Side-chain substitutions in a minibinder against an Anaeromyxobacter response regulator receiver protein

A tyrosine on an acidic helix is the most distinctive residue of this site on the target, a response regulator receiver protein from Anaeromyxobacter. Nothing here was made or tested, so every structure and binding effect is a prediction.

Target sequence: MALTPVHVLPLTSTSRPRASREPCCVLVIEDDPDIREALAEALGYEGYDVLLAENGQEGLDVLREHSRPHVILLDLLMPVMSGWQFRQEQLADPALAGIPVVVVSASPPGDARPDRYLPKPFSIDDLLCAVAELSEPLRQRC

Starting binder: SEKAEELRRRLGLSDEEFQLFRDFLKAFVKAMIRGVMDEEMRRLKRRVDEAAEAEDSEEFKAAQREFIERYER

Predicted starting complex, target first:
């Protein structure tokens, strides 16, 4: 058993949304703890694994510890390191630049150049659709 | 998901009752993002959480319905 990853049998793996069989992991970078917790709860019940960060620097730390989410959900207006600064750092790193980003913000994304933009306040249905489209390697769009 | 299926099993939720829970989560997230959670809604959210822990399916449903109704108001 050496090498079998303890298999994380808590690994999720199965009853995913129809979209795909692979477990999808979302990194949520949001400084409001109430919003961050509500999003984590809703995404978790939809079958996503969720990683959390409260500012851009913590988001980069998570990414560099070899946790690679399938999608990043990024708020732009944050203390410590803004979402624009996070995005700049992400795009400058070839190992991270390919991870799709959904920007959720009251402000237009500008130079953050997201793969999707959801202005606040956004519906959870629109968020889930965006995450599913970007985390699924295939299926194009909904 | 495994989390969702565990909840359904522990509380004995039908498909319709689980859909109510999904609708509740959607309302909860919307209320948080819009900044319109008042004291009653926070109390109702705690009632939902406590009912789930207690495996009290009648209270679980009642608190969710009350939350959704208040949000839609």
């Amino acid at each position: 058993m050496a090498l079998t990853p303890v298999h994380v049998l808590p690994l999720t793996s199965t009853s995913r949304p129809r979209a795909s069989r692979e477990p999808c992991c979302v990194l949520v970078i949001e400084d409001d703890p109430d919003i961050r917790e509500a999003l984590a709860e809703a995404l978790g019940y939809e079958g996503y694994d969720v990683l959390l960060a409260e500012n851009g620097q913590e988001g980069l730390d998570v990414l560099r510890e070899h946790s690679r989410p399938h999608v990043i959900l990024l708020d732009l207006l944050m203390p410590v390191m803004s979402g624009w600064q996070f995005r700049q750092e992400q795009l400058a790193d070839p190992a991270l630049a390919g991870i799709p980003v959904v920007v959720v913000s009251a402000s237009p994304p500008g130079d953050a150049r997201p793969d999707r933009y959801l202005p606040k306040p956004f519906s959870i249905d629109d968020l889930l659709c965006a995450v599913a489209e970007l985390s699924e390697p295939l299926r194009q769009r909904c | 998901s495994e989390k969702a299926e565990e909840l359904r099993r522990r509380l004995g939720l039908s498909d319709e009752e689980f859909q109510l829970f999904r609708d509740f989560l959607k309302a909860f997230v919307k209320a948080m993002i819009r900044g319109v959670m008042d004291e009653e809604m926070r109390r109702l959210k705690r009632r939902v959480d406590e009912a789930a822990e207690a495996e009290d399916s009648e209270e679980f449903k009642a608190a969710q319905r009350e939350f959704i109704e208040r949000y839609e108001r």

That tyrosine, Tyr45, met the binder's Lys3, Leu7, Phe21 and Leu25. The binder's second helix ran on past target Ala38 toward the loop holding Pro121 and Phe122. Each variant was built on the running best and compared with it, beginning with the starting binder.

Were the binder to take on K3W, the predicted result would be a loss of binding. Lys3, in the first helix, had rested against target Tyr45, and the variant could not be placed with confidence. A rigid indole may fit there less easily than a flexible lysine.

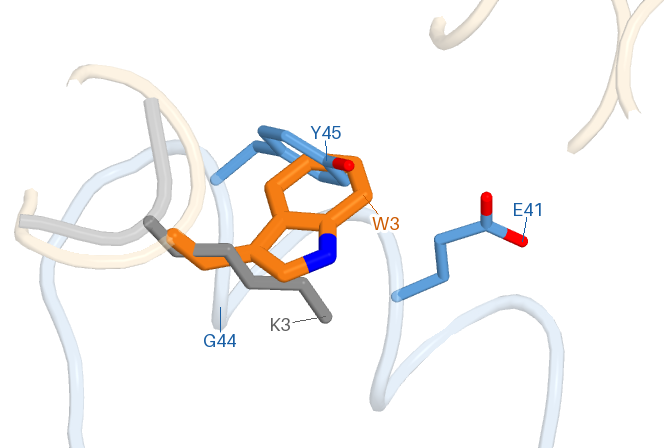
K3W overlaid on the earlier pose near target Glu41, Gly44 and Tyr45, with the old side chain gray, the new one orange and target residues blue. Dashes in these pictures mark polar contacts in a single prediction; the description keeps to bonds found in a majority of the models.

With F21L and F28Y, the binder was predicted to bind less avidly. In the second helix, Phe21 had touched target Tyr45 and Phe28 had covered target Ala38. No reliable pose emerged, and either the lost ring or the added hydroxyl could have been responsible.

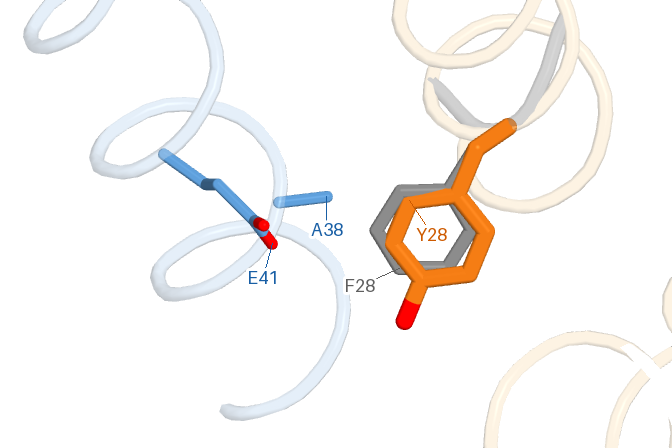
F28Y overlaid on the earlier pose, with target Ala38 and Glu41.

If L25Y and K45F were made, binding would be expected to weaken. Leu25 had lain against target Glu41 and Tyr45, while the binder's Lys45, in the third helix, formed a salt bridge to Glu41. The variant's placement was uncertain, perhaps from crowding, the lost charge, or both.

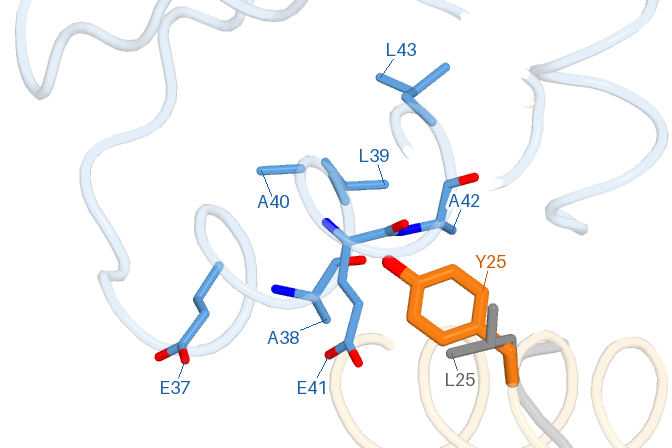
L25Y overlaid on the earlier pose, along target residues Glu37 to Leu43.

F28R was predicted to improve binding. Arginine kept phenylalanine's contact with target Ala38 and added salt bridges to target Glu37 and Glu41. Its hydrocarbon stem could apparently cover the alanine while its charged tip reached the surrounding acids. This variant became the running best.

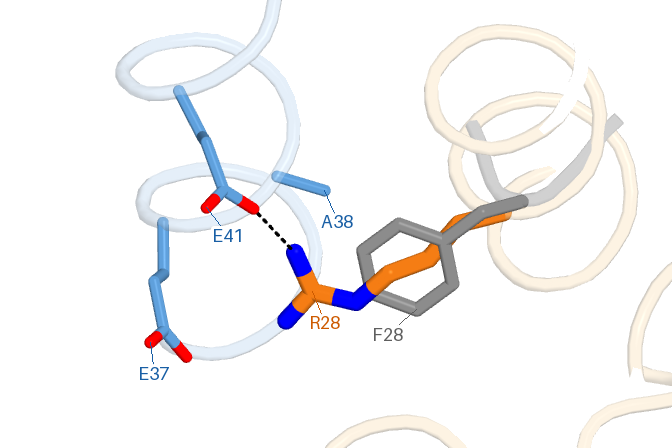
F28R with target Glu37, Ala38 and Glu41.

With R42Q and K45M, the binder would be expected to hold less tightly. These third-helix residues had formed salt bridges to target Asp34 and Glu41, respectively. The model found no dependable pose, plausibly because neutral side chains could not balance those acids, though the substitutions were not separated.

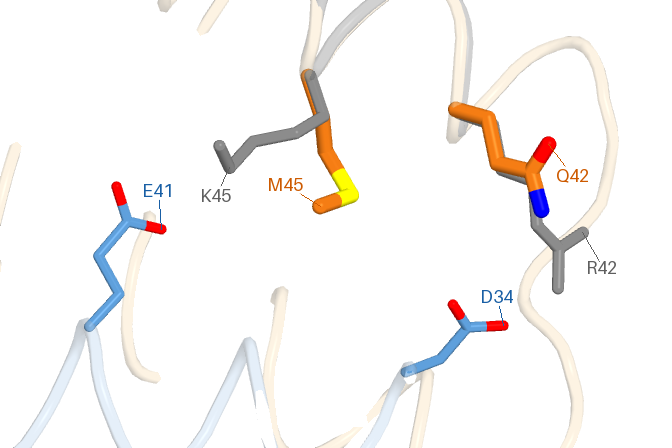
R42Q and K45M overlaid on the earlier pose, with target Asp34 and Glu41.

If K3R were made, modelled binding would suffer. Arginine leaned on target Tyr45 just as lysine had, but farther away the binder's Met32 lost touch with target Ile35. The local contacts offered no clear explanation.

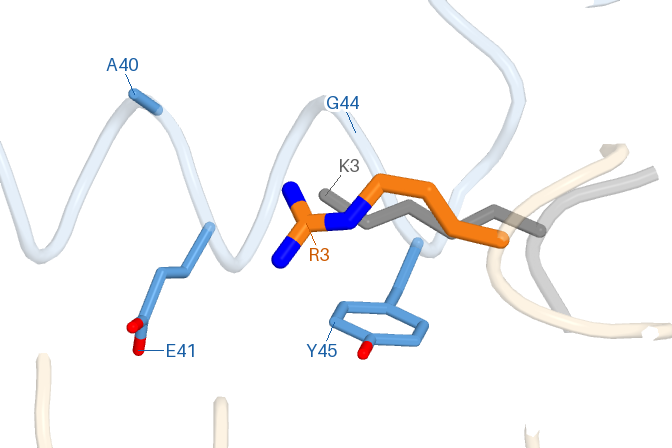
K3R with target Ala40, Glu41, Gly44 and Tyr45.

Were the binder to take on R28L, the predicted loss of binding would be large. Leucine could not reproduce Arg28's salt bridges to target Glu37 and Glu41, and its pose was unresolved. Together with the earlier phenylalanine, this suggested that hydrophobic cover for target Ala38 was only part of the job.

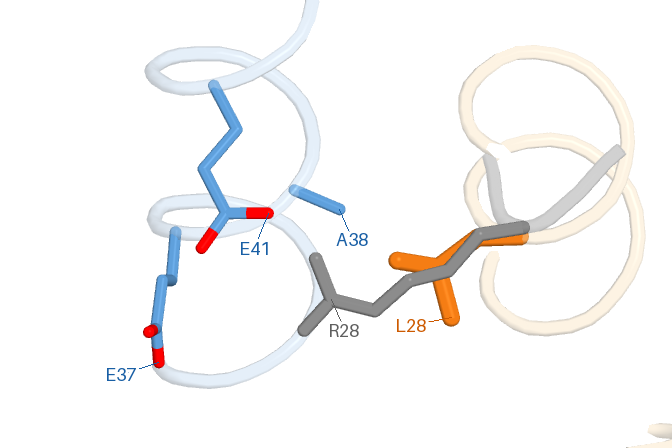
R28L with target Glu37, Ala38 and Glu41.

With K30M and Q64M, the binder was predicted to bind much as before. Lys30 had only grazed target Ile124, whereas methionine settled against it and Phe122. However, the binder's Ile33 lost contact with target Pro121, possibly cancelling any gain. Position 64, in the fourth helix, had no lasting target contact either way. The running best did not change.

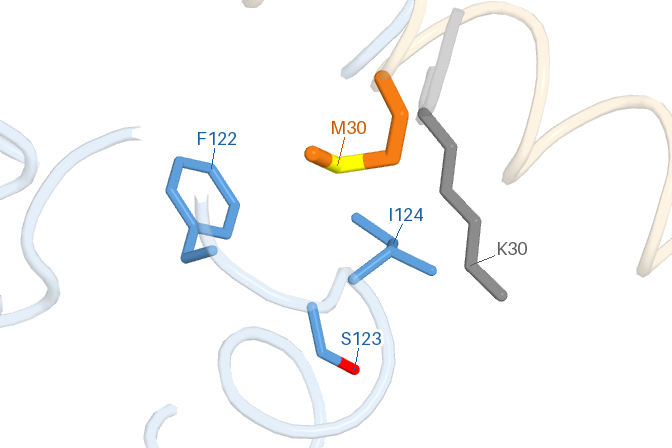
K30M with target Phe122, Ser123 and Ile124.

If M32K and A62R were made, binding would be expected to be severely compromised. Met32 had lain over target Asp34, Ile35 and Ala38, while Ala62 made no consistent target contact. The variant had no trustworthy pose. A charge beside the nonpolar Ile35 seemed the likelier problem, but A62R could not be excluded.

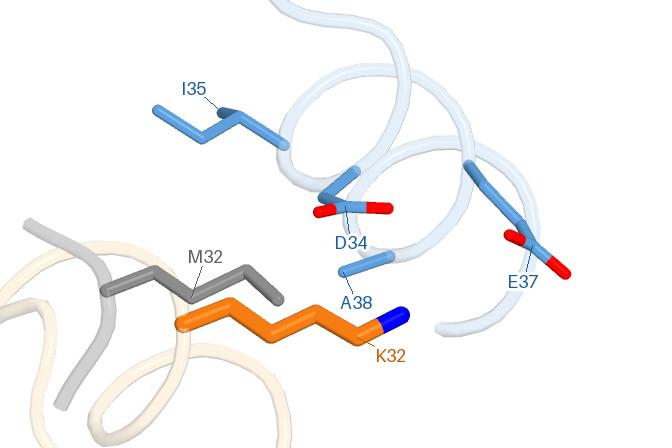
M32K with target Asp34, Ile35, Glu37 and Ala38.

I33A brought a large predicted loss of binding. Ile33, late in the second helix, had packed against target Pro121 and Phe122. The model could not settle on a pose, and a methyl group was probably too short to reach those rings.

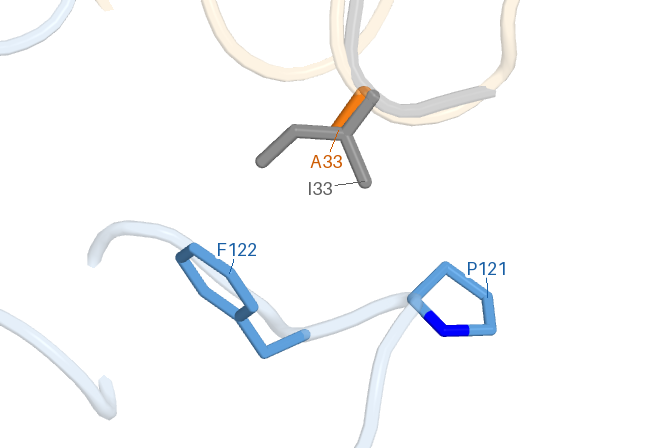
I33A overlaid on the earlier pose, with target Pro121 and Phe122.

With V29Q, the binder was predicted to bind far less avidly. Val29 had nestled among target Ala38, Leu39 and Ile124, and the variant's position was left in doubt. That small nonpolar patch likely offered glutamine's amide little room and nothing to replace its hydrogen bonds to water.

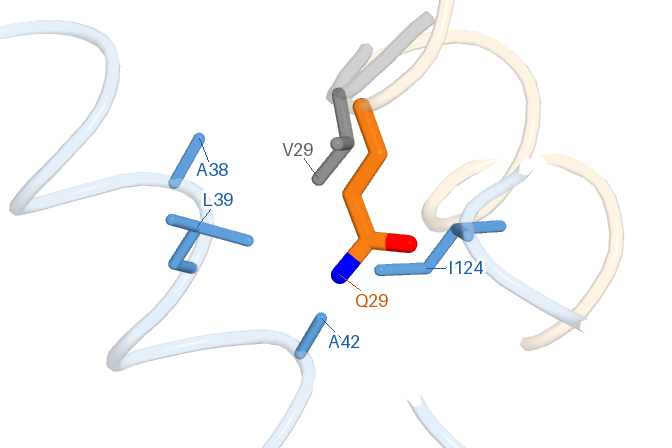
V29Q overlaid on the earlier pose, with target Ala38, Leu39, Ala42 and Ile124.

If K3M and L25F were made, predicted binding would fall sharply. Lys3 had touched target Tyr45, and Leu25 had fitted between target Glu41, Ala42 and Tyr45. No convincing pose remained. As with L25Y, a ring may have crowded the target helix, but neither aromatic was tried alone.

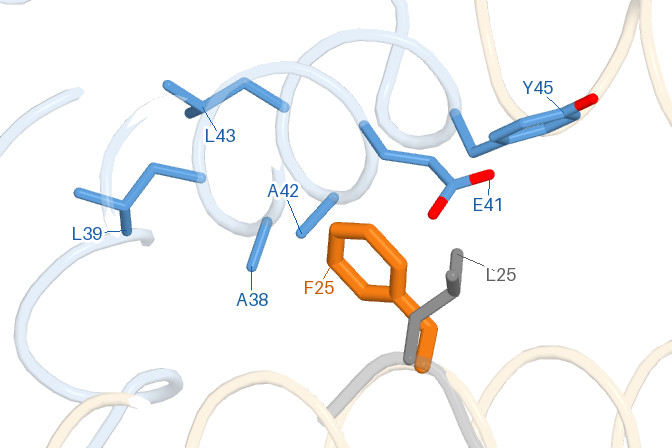
L25F overlaid on the earlier pose, with target Ala38, Glu41, Ala42 and Tyr45 among the residues drawn.

Were the binder to take on R22K, the computed result would be a large loss of binding. Arg22, in the second helix, had made a salt bridge to target Glu46, and the lysine variant could not be positioned reliably. The charge was conserved, so arginine's reach or hydrogen-bonding geometry may have mattered.

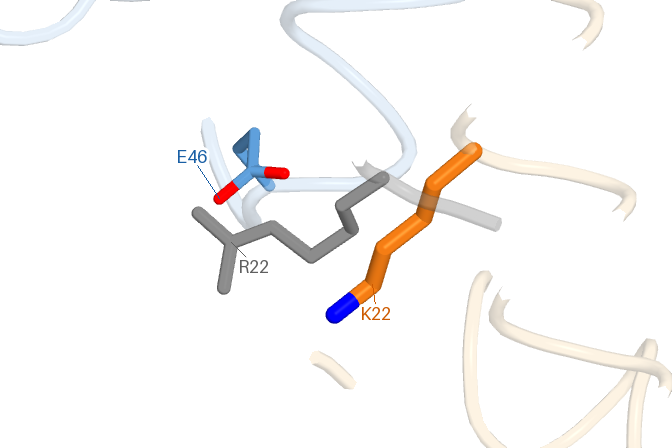
R22K with target Glu46.

With I33F, the binder was predicted to bind less well. Phenylalanine might seem a natural replacement for isoleucine against target Pro121 and Phe122, yet the pose became uncertain. Given the alanine result, the spot appeared to prefer an intermediate size.

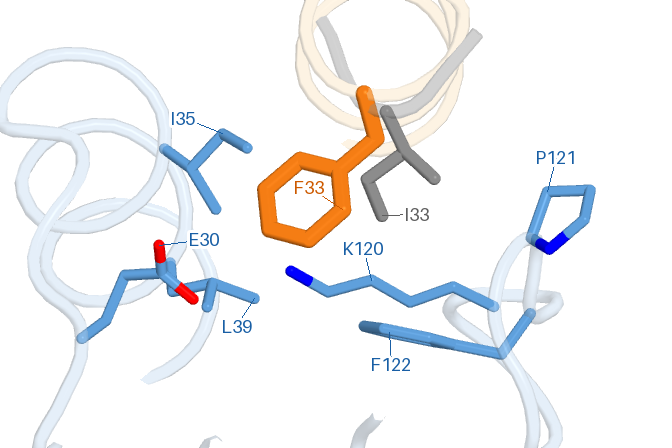
I33F overlaid on the earlier pose, with target Ile35, Pro121 and Phe122 among the residues drawn.

If M32A were made, binding would be expected to improve greatly. Alanine gave up methionine's contact with target Ala38 but still touched Asp34 and Ile35. Elsewhere, the binder's Met37 came onto target Asp34, and its Ser1 gained a hydrogen bond to the backbone of target Tyr45. Removing bulk may have let the binder seat better, which lysine would not have allowed. This became the running best.

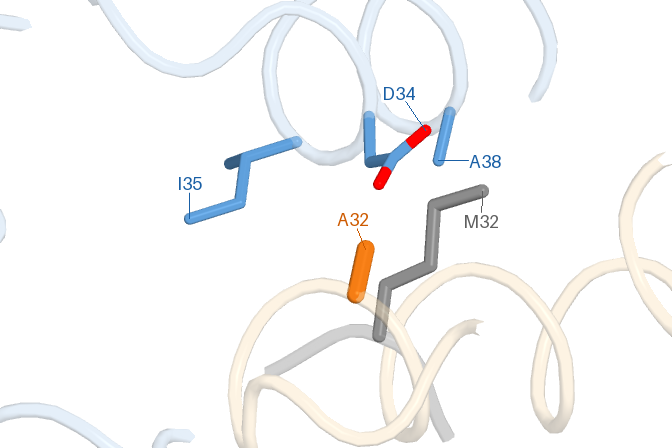
M32A with target Asp34, Ile35 and Ala38.

K30M with I33Q gave a predicted improvement in binding. Lys30 had just brushed target Phe122, whereas methionine rested on Pro121. Gln33 kept isoleucine's contacts with target Pro121 and Phe122, traded Lys120 for Ile35, and hydrogen-bonded to the Phe122 backbone. The binder's Val29 lost contact with target Ile124. A mid-sized side chain able to pair with the backbone plausibly suited this loop, but I33Q was never tried alone. Both substitutions entered the running best.

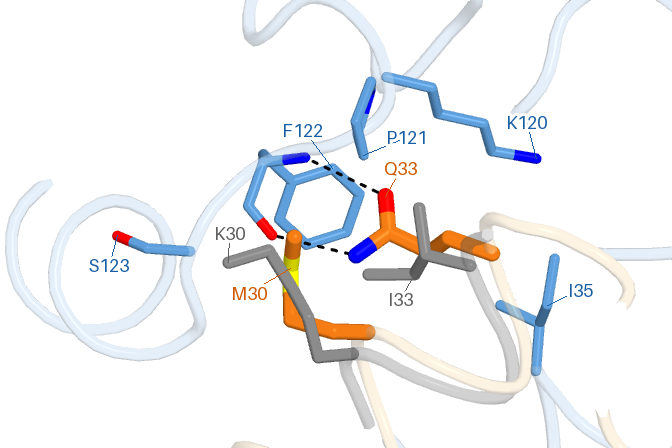
K30M and I33Q with target Ile35 and Lys120 to Ser123.

With K3R on this background, the binder would be expected to bind about as before. Arginine again kept lysine's contact with target Tyr45, while the binder's Arg28 lost its salt bridge to target Glu37. The contacts did not explain why K3R cost less here than earlier, and Lys3 stayed.

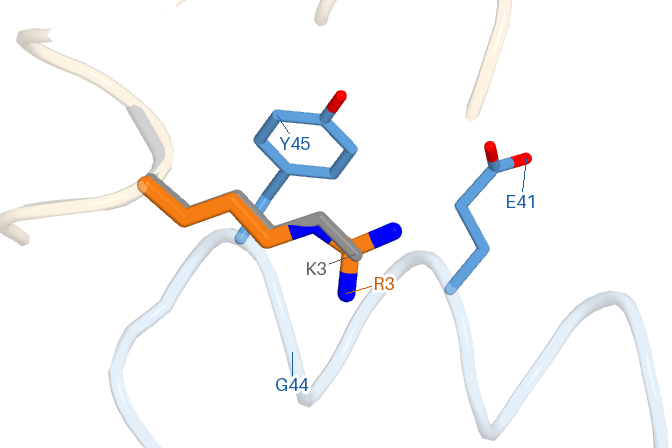
K3R with target Glu41, Gly44 and Tyr45.

The best design overall carried F28R, K30M, M32A and I33Q. It had a confidently modelled interface and was predicted to bind far better than the starting binder.

Final binder: SEKAEELRRRLGLSDEEFQLFRDFLKARVMAAQRGVMDEEMRRLKRRVDEAAEAEDSEEFKAAQREFIERYER

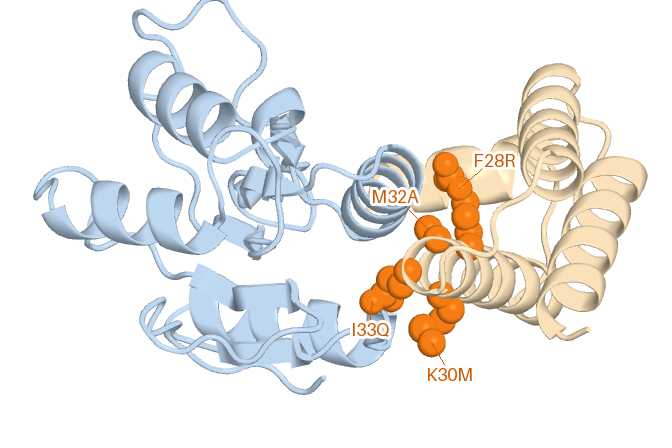
The final complex, with the target pale blue, the binder pale orange and side chains that differ from the start as orange spheres.

For this target, the predictions favored a binder whose second helix carried most of the interface. They preferred arginine at 28 for the target's Glu37 and Glu41, a compact nonpolar valine at 29 against Ala38 and Leu39, and a small alanine at 32 over Asp34 and Ile35. At the target's Pro121 and Phe122, they favored glutamine at 33 together with methionine at 30.

Around target Tyr45, the binder's original Lys3, Leu7, Phe21 and Leu25 remained. The predictions also supported keeping the binder's Arg42 and Lys45 opposite the target's acids, and Arg22 as well, although its salt bridge was not seen in the final model. They argued against tryptophan at 3, a purely hydrophobic residue at 28, glutamine at 29, and alanine or phenylalanine at 33. Rings at 25 and lysine at 32 also looked unfavorable, though that evidence came only from paired substitutions.